The starting design was a 66-residue minibinder, with two helices and the loop between them lying against the target, a CobQ/CobB/MinD/ParA nucleotide binding domain-containing protein from Gammaproteobacteria.

Target sequence: MILLVGGEKGGSGKSCLAQNLAVFFAKELAATVLIADCDPQRTSSDWIQARNNDPELETINCIQLYGKIRNDLLSLNEHYDYVVVDCGGQDNLALRASMSVAHHVLIPMRPKRRDIKTAPHMEDMLSTCKMVNPKMIASFVITQCPSLPNQAPRILEAKEVCASFGINVLDSITYARNIYDDSEEKGTSVFEVDPDGKAANEIRSIANEMLAIKQEVSYEFG

Starting binder: MPLSPRVQYNIFIQKQNKEFLEEFEKARARHGSIISPEGLQLIKDHAQLYKEALRKLREAERRLAQ

Here is the predicted structure of the unmutated complex.
């Protein structure tokens, strides 16, 4: 499976989500996993370097990719059960190439105007890539949500605005939690730090919801 | 106390990932392409080794659960 974790703007938790999902697949699904790091800042490559210092951590392979990577991703998926692509808008060629072959696309969005205003452009790109990749299932996921109960309307509003563009929005969210940032710097994930905690359950919920989405079969002859 | 099967697996695979990445980057530099034919062979060999190591880990964990 090729999973793109992508977005136009930084700071939405793209690399964090990619890293935690990769650990979920490797650890809880017992799968072979490779992260394709398409970030020029090498965020996931640096995470792997830190991870290699601790023998208690489940291993994940990581290589850097950039540019016209469509055939490279197809080749990687022949040898890994999951290829998790961590790609932002700074490499538009890699982002579009990933959409052209991905089975799933997750687009993290904070419940903030800056993030939400990128949704129309992301929809336009997804619609174009859907024409050449009909199997692609794309979803927005609302991330870094405020946890106070009186802030729940902001989360719902963000979901409603994102959904207004005709792209699926996951029910599952992440809350803003120190564990996400603290675990990332150590090359760990929420699953190693607190496997029964709220953050680990948020990532499980995202993964399980995404994987449960079924594509309708289209008949062209009938 | 002997190292657990998971720690032994992690040490082994972490070493193999590091060695793979070093050779993969050398192949990239030699050929000037992101994944050259040499790079693809490195990927195939590493993926097979990873798959076998994971299988051995799962078997060892099952024995400990008995």
């Amino acid at each position: 499976m090729i999973l793109l974790v992508g977005g136009e703007k930084g700071g939405s938790g793209k690399s964090c989500l990619a890293q935690n999902l990769a650990v979920f697949f490797a650890k809880e699904l017992a799968a072979t996993v490779l992260i394709a790091d398409c970030d020029p800042q090498r965020t996931s490559s640096d995470w792997i370097q830190a991870r290699n210092n601790d023998p208690e951590l489940e291993t994940i392979n990581c290589i850097q990719l950039y540019g016209k990577i469509r055939n490279d991703l197809l080749s990687l998926n022949e040898h890994y059960d999951y290829v998790v692509v961590d790609c932002g808008g700074q490499d538009n060629l890699a982002l579009r190439a990933s959409m052209s072959v991905a089975h799933h696309v997750l687009i993290p969005m904070r419940p903030k105007r800056r993030d939400i205003k990128t949704a129309p452009h992301m929809e336009d790109m997804l619609s174009t890539c859907k024409m050449v990749n009909p199997k692609m299932i794309a979803s927005f996921v609302i991330t870094q949500c405020p946890s106070l109960p009186n802030q729940a309307p902001r989360i719902l509003e963000a979901k409603e605005v994102c959904a207004s563009f005709g792209i699926n929005v996951l029910d599952s969210i992440t809350y803003a939690r120190n564990i996400y940032d603290d675990s990332e710097e150590k090359g760990t994930s929420v699953f190693e730090v607190d496997p029964d905690g709220k953050a680990a359950n948020e990532i499980r919920s995202i993964a399980n919801e995404m994987l449960a989405i079924k594509q309708e079969v289209s008949y062209e002859f009938g | 106390m002997p190292l657990s099967p998971r720690v032994q697996y992690n040490i082994f695979i972490q070493k193999q990932n590091k060695e793979f990445l070093e050779e993969f980057e050398k192949a990239r530099a030699r050929h000037g392409s992101i994944i050259s034919p040499e790079g693809l062979q490195l990927i195939k060999d590493h993926a097979q080794l990873y798959k076998e190591a994971l299988r051995k880990l799962r078997e060892a964990e099952r024995r400990l659960a008995q």

All structures and outcomes here were computed rather than measured, and real binding may differ.

The binder's first helix followed a target loop and the strand after it. Binder Arg6 formed a salt bridge with target Glu58, while binder Asn10, Gln14, Asn17 and Arg28 hydrogen-bonded to the target's backbone. In the binder's loop, Ile34 and Ile35 covered a patch around target Leu65 and Asp72. The second helix rested on target Leu76, His79 and Tyr80 and extended to the target loop at Ala30 to Thr32.

The first variant carried L21R, and its predicted affinity about equalled that of the starting design. On the first helix, Leu21 had only grazed target Cys62, whereas the arginine lay against target Ile63. Elsewhere, binder Gln14 lost its hydrogen bond to the backbone of target Leu57, and binder Ile34 traded target Leu65 and Tyr66 for Asp72. Gains and losses may have cancelled, and the mutation was not kept.

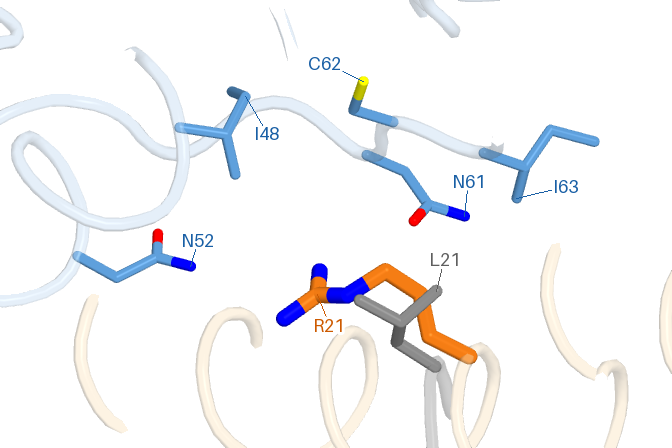
L21R, with the old side chain in gray, the new one in orange, and target residues including Asn61, Cys62 and Ile63 in blue. Only one of the repeated predictions is pictured each time, with dashes for its possible hydrogen bonds; only those that persist from model to model count as bonds in the text.

F24L in the binder gave a likely better binder than the starting design. Leucine met target Ile63 from the first helix, as the phenylalanine had. The differences lay elsewhere: binder Ile34 moved from target Leu65 and Tyr66 to Asp72 and Leu76, binder Ile35 left target Leu65, and binder Gln14 reached target Thr59. The smaller side chain may have preserved the hydrophobic contact while letting the nearby loop settle differently. F24L was carried forward.

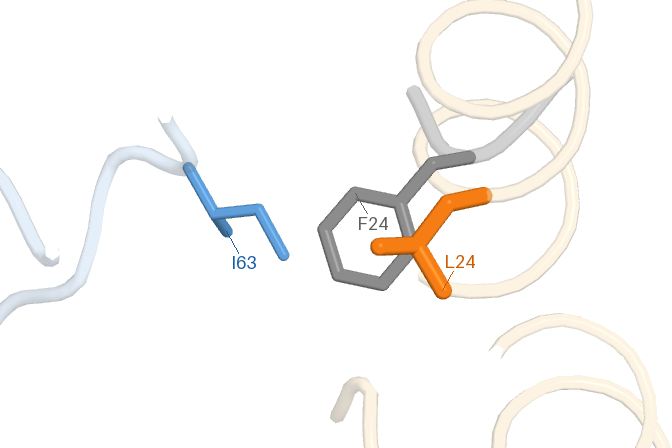
F24L beside target Ile63.

Applied to this binder, I34M was predicted to be strongly detrimental to binding. Ile34 had rested on target Asp72 and Leu76, but with methionine the binder could not be placed reliably, leaving no new contacts to read. Since methionine is also hydrophobic, this loop site may depend on the compact, branched shape of isoleucine. The F24L design remained the best so far.

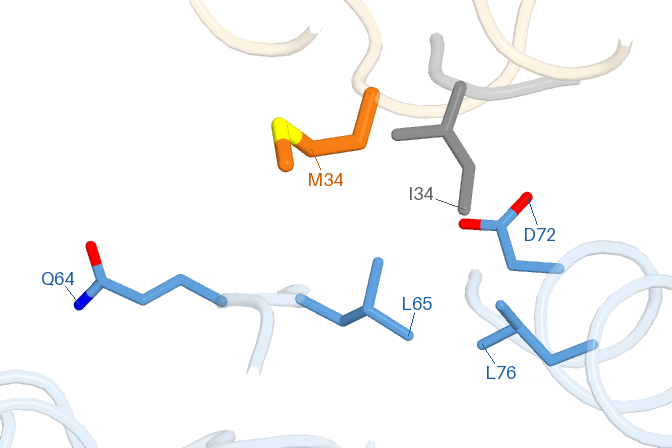
I34M with target Gln64, Leu65, Asp72 and Leu76.

Per the model, I35E probably impaired recognition of the target severely. Ile35, also in the binder's loop, had lain against target Asn71 and Asp72, and the variant had no dependable bound arrangement. Putting a carboxylate beside Asp72 could have introduced charge repulsion as well as removing a nonpolar contact. Isoleucine stayed.

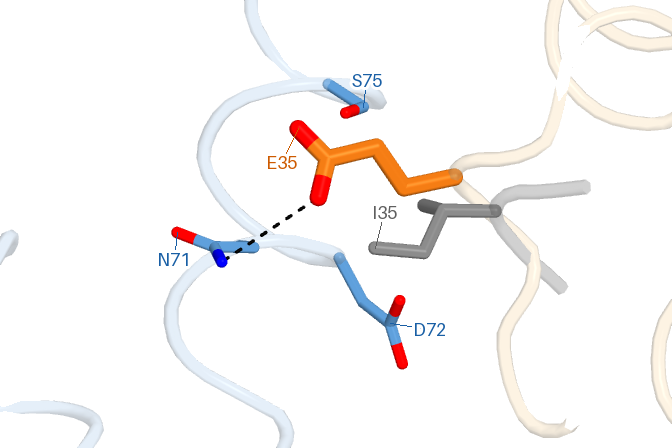
I35E with target Asn71, Asp72 and Ser75.

The modelled affinity conferred by K44H/L54M trailed far behind that of the best design so far. On the second helix, Lys44 had leaned on target His79, and Leu54 on target Ala31. Histidine lacks lysine's long aliphatic stem and methionine lacks leucine's branch, so either could have spoiled the fit. With the variant's placement uncertain and both mutations made together, the cause could not be assigned. Neither was kept.

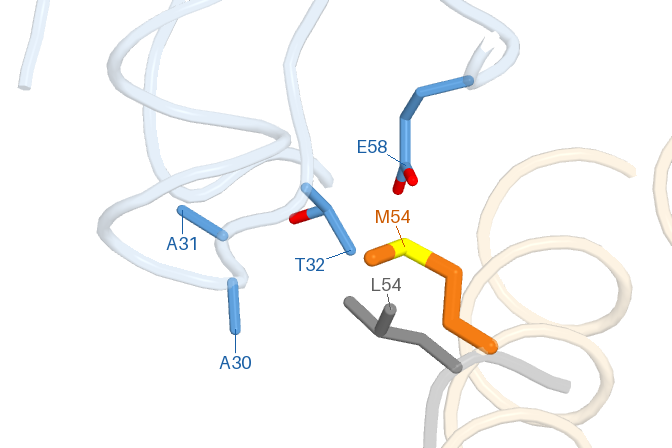
L54M with target Ala30, Ala31, Thr32 and Glu58.

With K51Q/L54Y, the design was likely a much poorer binder than the best so far. Binder Lys51 had touched target Thr32 and hydrogen-bonded to the backbone of target His79, a helical turn from where Leu54 met target Ala31. No trustworthy complex emerged for the variant. Losing the lysine's reach or crowding the target loop with tyrosine were both plausible explanations, and the pair was dropped.

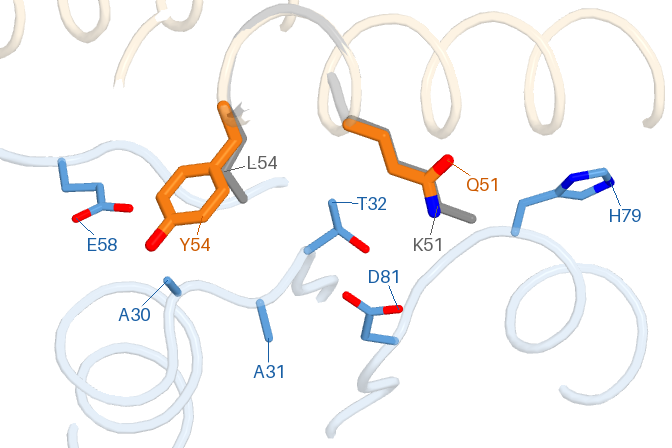
K51Q/L54Y laid onto the earlier design's pose, with target residues including Ala31, Thr32 and His79.

The mutation I34P was predicted to be very harmful to binding. It removed the isoleucine that sat on target Asp72 and Leu76, and the binder's position became uncertain. Proline offers less reach and restricts the backbone, which may have reshaped the loop. Together with I34M, this suggested that nonpolar character alone was not enough here. Ile34 was retained.

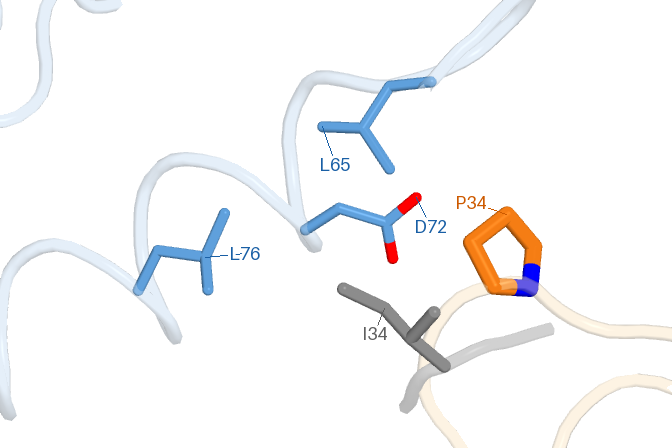
I34P with target Leu65, Asp72 and Leu76.

According to the model, I13H probably weakened recognition of the target. Like the isoleucine, histidine at this first-helix position lay on target Thr59, and it added a hydrogen bond to target Asn61. The contacts alone therefore did not explain the loss. A rigid, polar ring may have suited the threonine's methyl group less well than an aliphatic chain did. The variant was set aside.

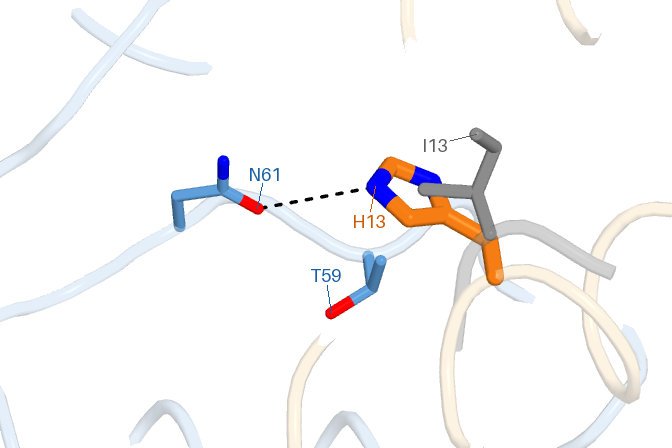
I13H beside target Thr59 and Asn61.

The predicted affinity conferred by A47G far exceeded that of the best design so far. Ala47, on the second helix, had pressed against target His79 and Tyr80, which glycine only brushed. Binder His46 now lay against target Tyr80, although binder Lys51 lost its hydrogen bond to the backbone of target His79. Glycine usually costs helix stability, but removing the methyl group may have let this helix seat better against the target's rings. A47G was carried forward with F24L.

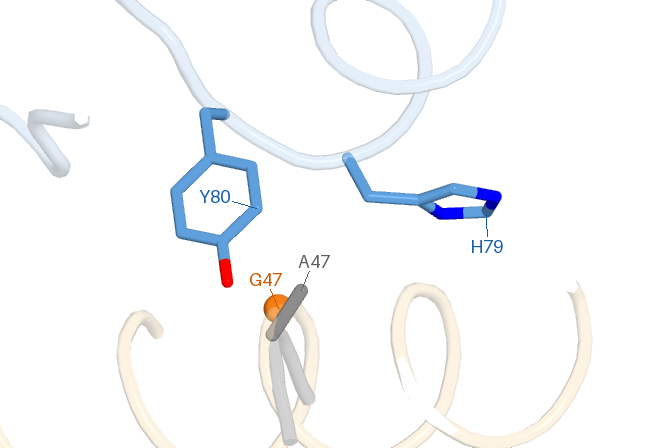
A47G beside target His79 and Tyr80.

L21R/L54Y in this background made a likely far poorer binder than the F24L/A47G design. Arg21 only skimmed target Asn61, Cys62 and Ile63, as the leucine had. Tyr54 kept the contact that Leu54 made with target Ala30 but lost that with Ala31. Because L21R alone had been about neutral, the bulky tyrosine was the likelier cause, though that comparison came from a different background and L54Y was never tested alone. The pair was not kept.

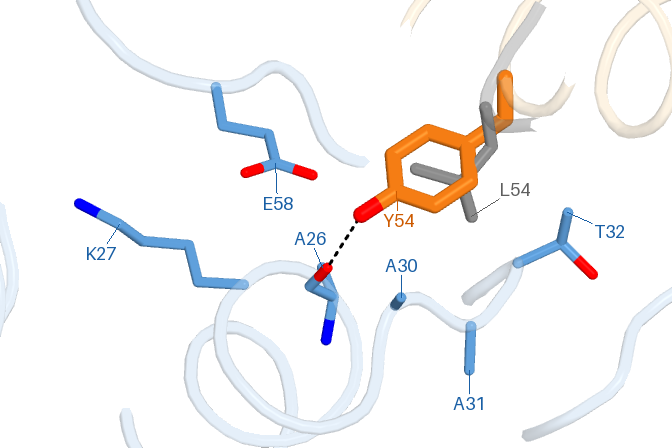
L54Y with target residues including Ala30, Ala31 and Thr32.

Applied to the F24L/A47G design, I13M was predicted to be beneficial for binding. Methionine kept the contact with target Thr59, and binder Asn17, one turn along, gained a hydrogen bond to that threonine, a bond also seen in the starting design. A flexible, unbranched side chain may have covered Thr59 while leaving its hydroxyl accessible. I13M joined the retained mutations.

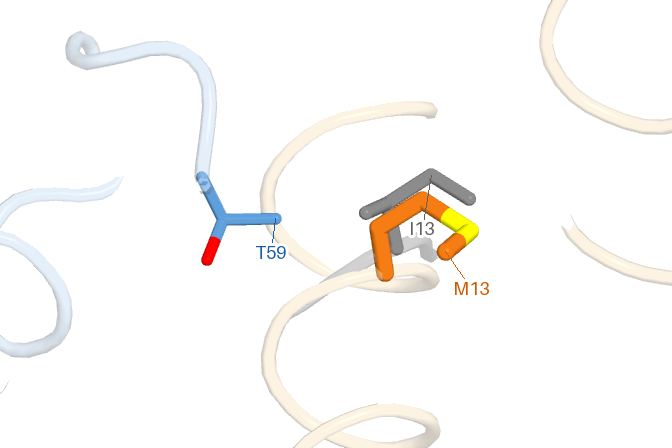
I13M beside target Thr59.

Per the model, L21R/R58L probably enhanced recognition of the target. Leu21 had by now been resting on target Asn61 and Ile63, and arginine replaced those contacts with a hydrogen bond to Asn61. On the second helix, Leu58 met target Ala30 as Arg58 had, perhaps a better match for that small nonpolar residue. Binder Tyr9 gained contact with target Thr59 and binder Asn10 bonded to that threonine's backbone, while binder Phe20 left target Asn61. Neither mutation could be credited alone, and both were carried forward.

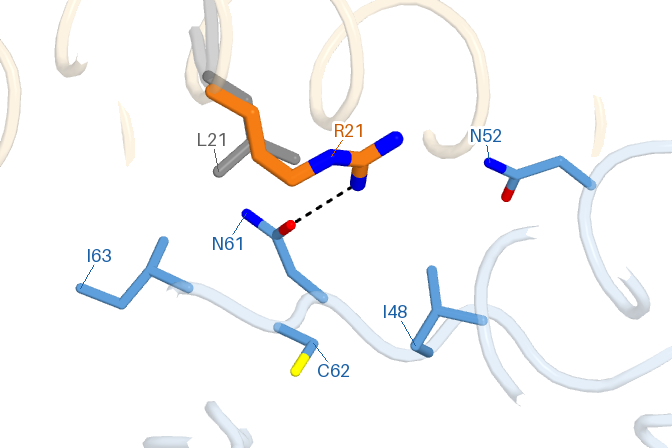
L21R with target Ile48, Asn52, Asn61, Cys62 and Ile63.

With Q14R, the computed affinity roughly matched that of the best design so far. Arginine preserved the glutamine's hydrogen bond from the first helix to the backbone of target Asp54, added one to the backbone of target Leu57 and touched target Asn52. It also brought a positive charge close to target Arg51, and binder Ile34 lost contact with target Leu76. These costs may have offset the gains, and Gln14 stayed.

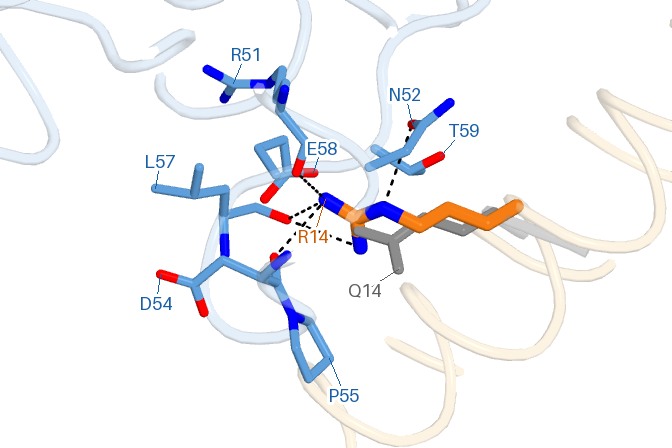
Q14R with target residues including Arg51, Asn52, Asp54 and Leu57.

L54V left the binder likely on par with the best design so far. Valine touched target Ala30 where leucine had touched Ala31, and binder Arg28 picked up contact with target Tyr66. This alanine-bearing target loop seemed to accept a smaller branched side chain without benefiting from it. Leu54 was retained.

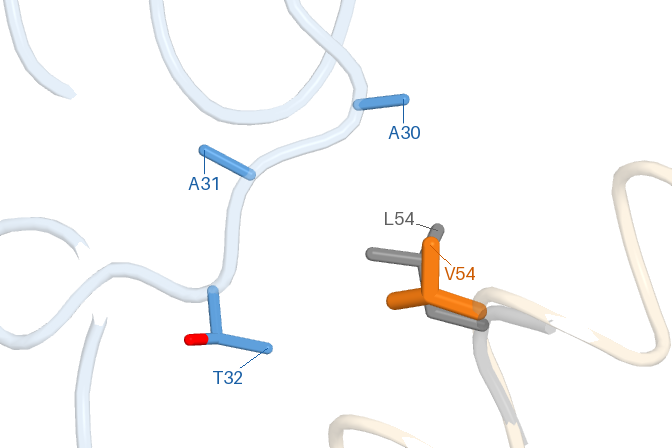
L54V with target Ala30, Ala31 and Thr32.

The mutation E23K was predicted to be neutral for binding the target. Neither glutamate nor lysine at this first-helix position made a lasting contact with the target, which probably explained why reversing the charge mattered so little. It was not carried forward.

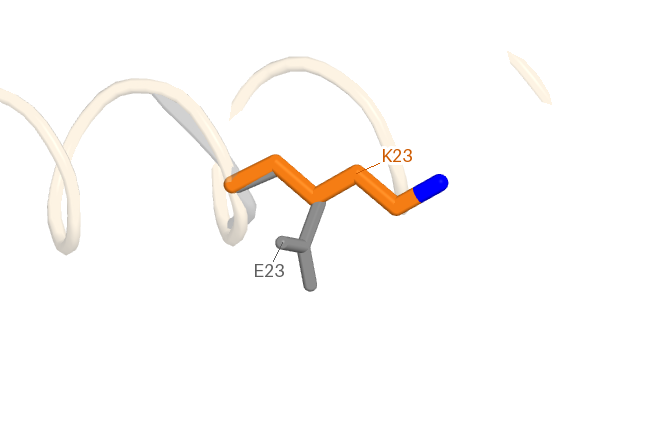
E23K, with no target residue near enough to be drawn.

In the model, M13F probably impaired recognition of the target. Phenylalanine still lay on target Thr59, but binder Tyr9 lost contact with that residue and binder Asn10 lost its hydrogen bond to the threonine's backbone. A new bond from binder Gln14 to the backbone of target Asn52, and renewed contact between binder Phe20 and target Asn61, apparently did not compensate. As with histidine, a rigid ring seemed to fit this site less well than an aliphatic chain. Met13 stayed.

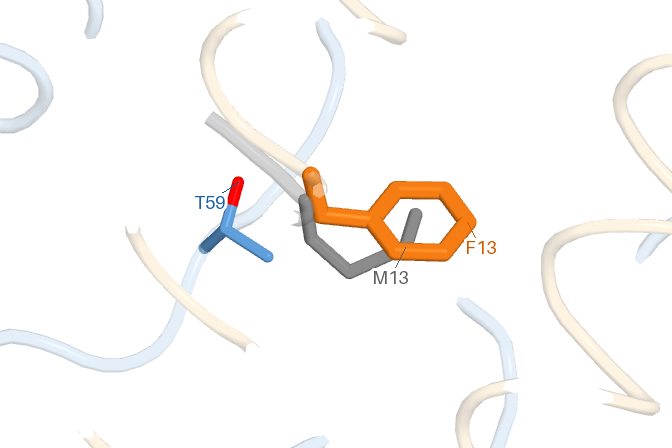
M13F beside target Thr59.

The best design overall carried I13M/L21R/F24L/A47G/R58L. It was predicted to bind far better than the starting design, and its interface was modelled with confidence.

Final binder: MPLSPRVQYNIFMQKQNKEFREELEKARARHGSIISPEGLQLIKDHGQLYKEALRKLLEAERRLAQ

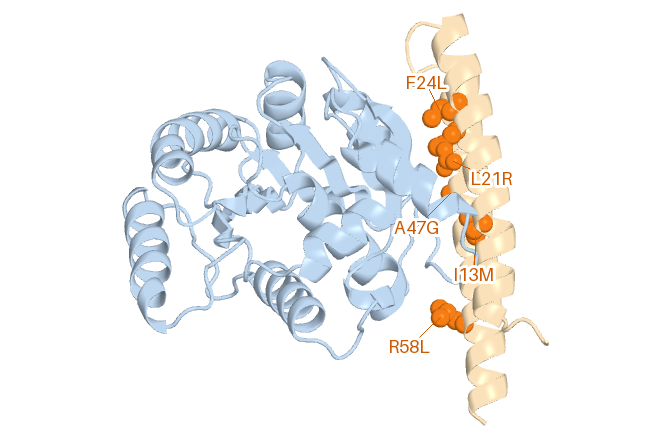
The whole final complex, with the target in pale blue, the binder in pale orange and the side chains that differ from the start as orange spheres.

Taken together, the predictions favored a first helix that offered polar partners to the target stretch from Asp54 to Gln64. Binder Arg6 paired with target Glu58, binder Asn10, Gln14 and Arg28 bonded to the backbone, and binder Asn17 and Arg21 bonded to target Thr59 and Asn61, respectively. Between these, aliphatic side chains were favored over rings: methionine at binder position 13 against target Thr59, and leucine at position 24 against target Ile63. In the binder's loop, the predictions favored isoleucine at both 34 and 35, against target Asn71, Asp72 and Leu76.

On the second helix, they favored glycine at 47, with binder Ile43, Lys44, His46 and Tyr50 making the contacts around target His79 and Tyr80. Leucine or valine suited position 54, and leucine at 58 was favored in combination with Arg21. The predictions argued against rings at binder position 13, methionine or proline at 34 and glutamate at 35. Less certainly, since these appeared only in paired mutations, they also argued against tyrosine or methionine at 54, histidine at 44 and glutamine at 51.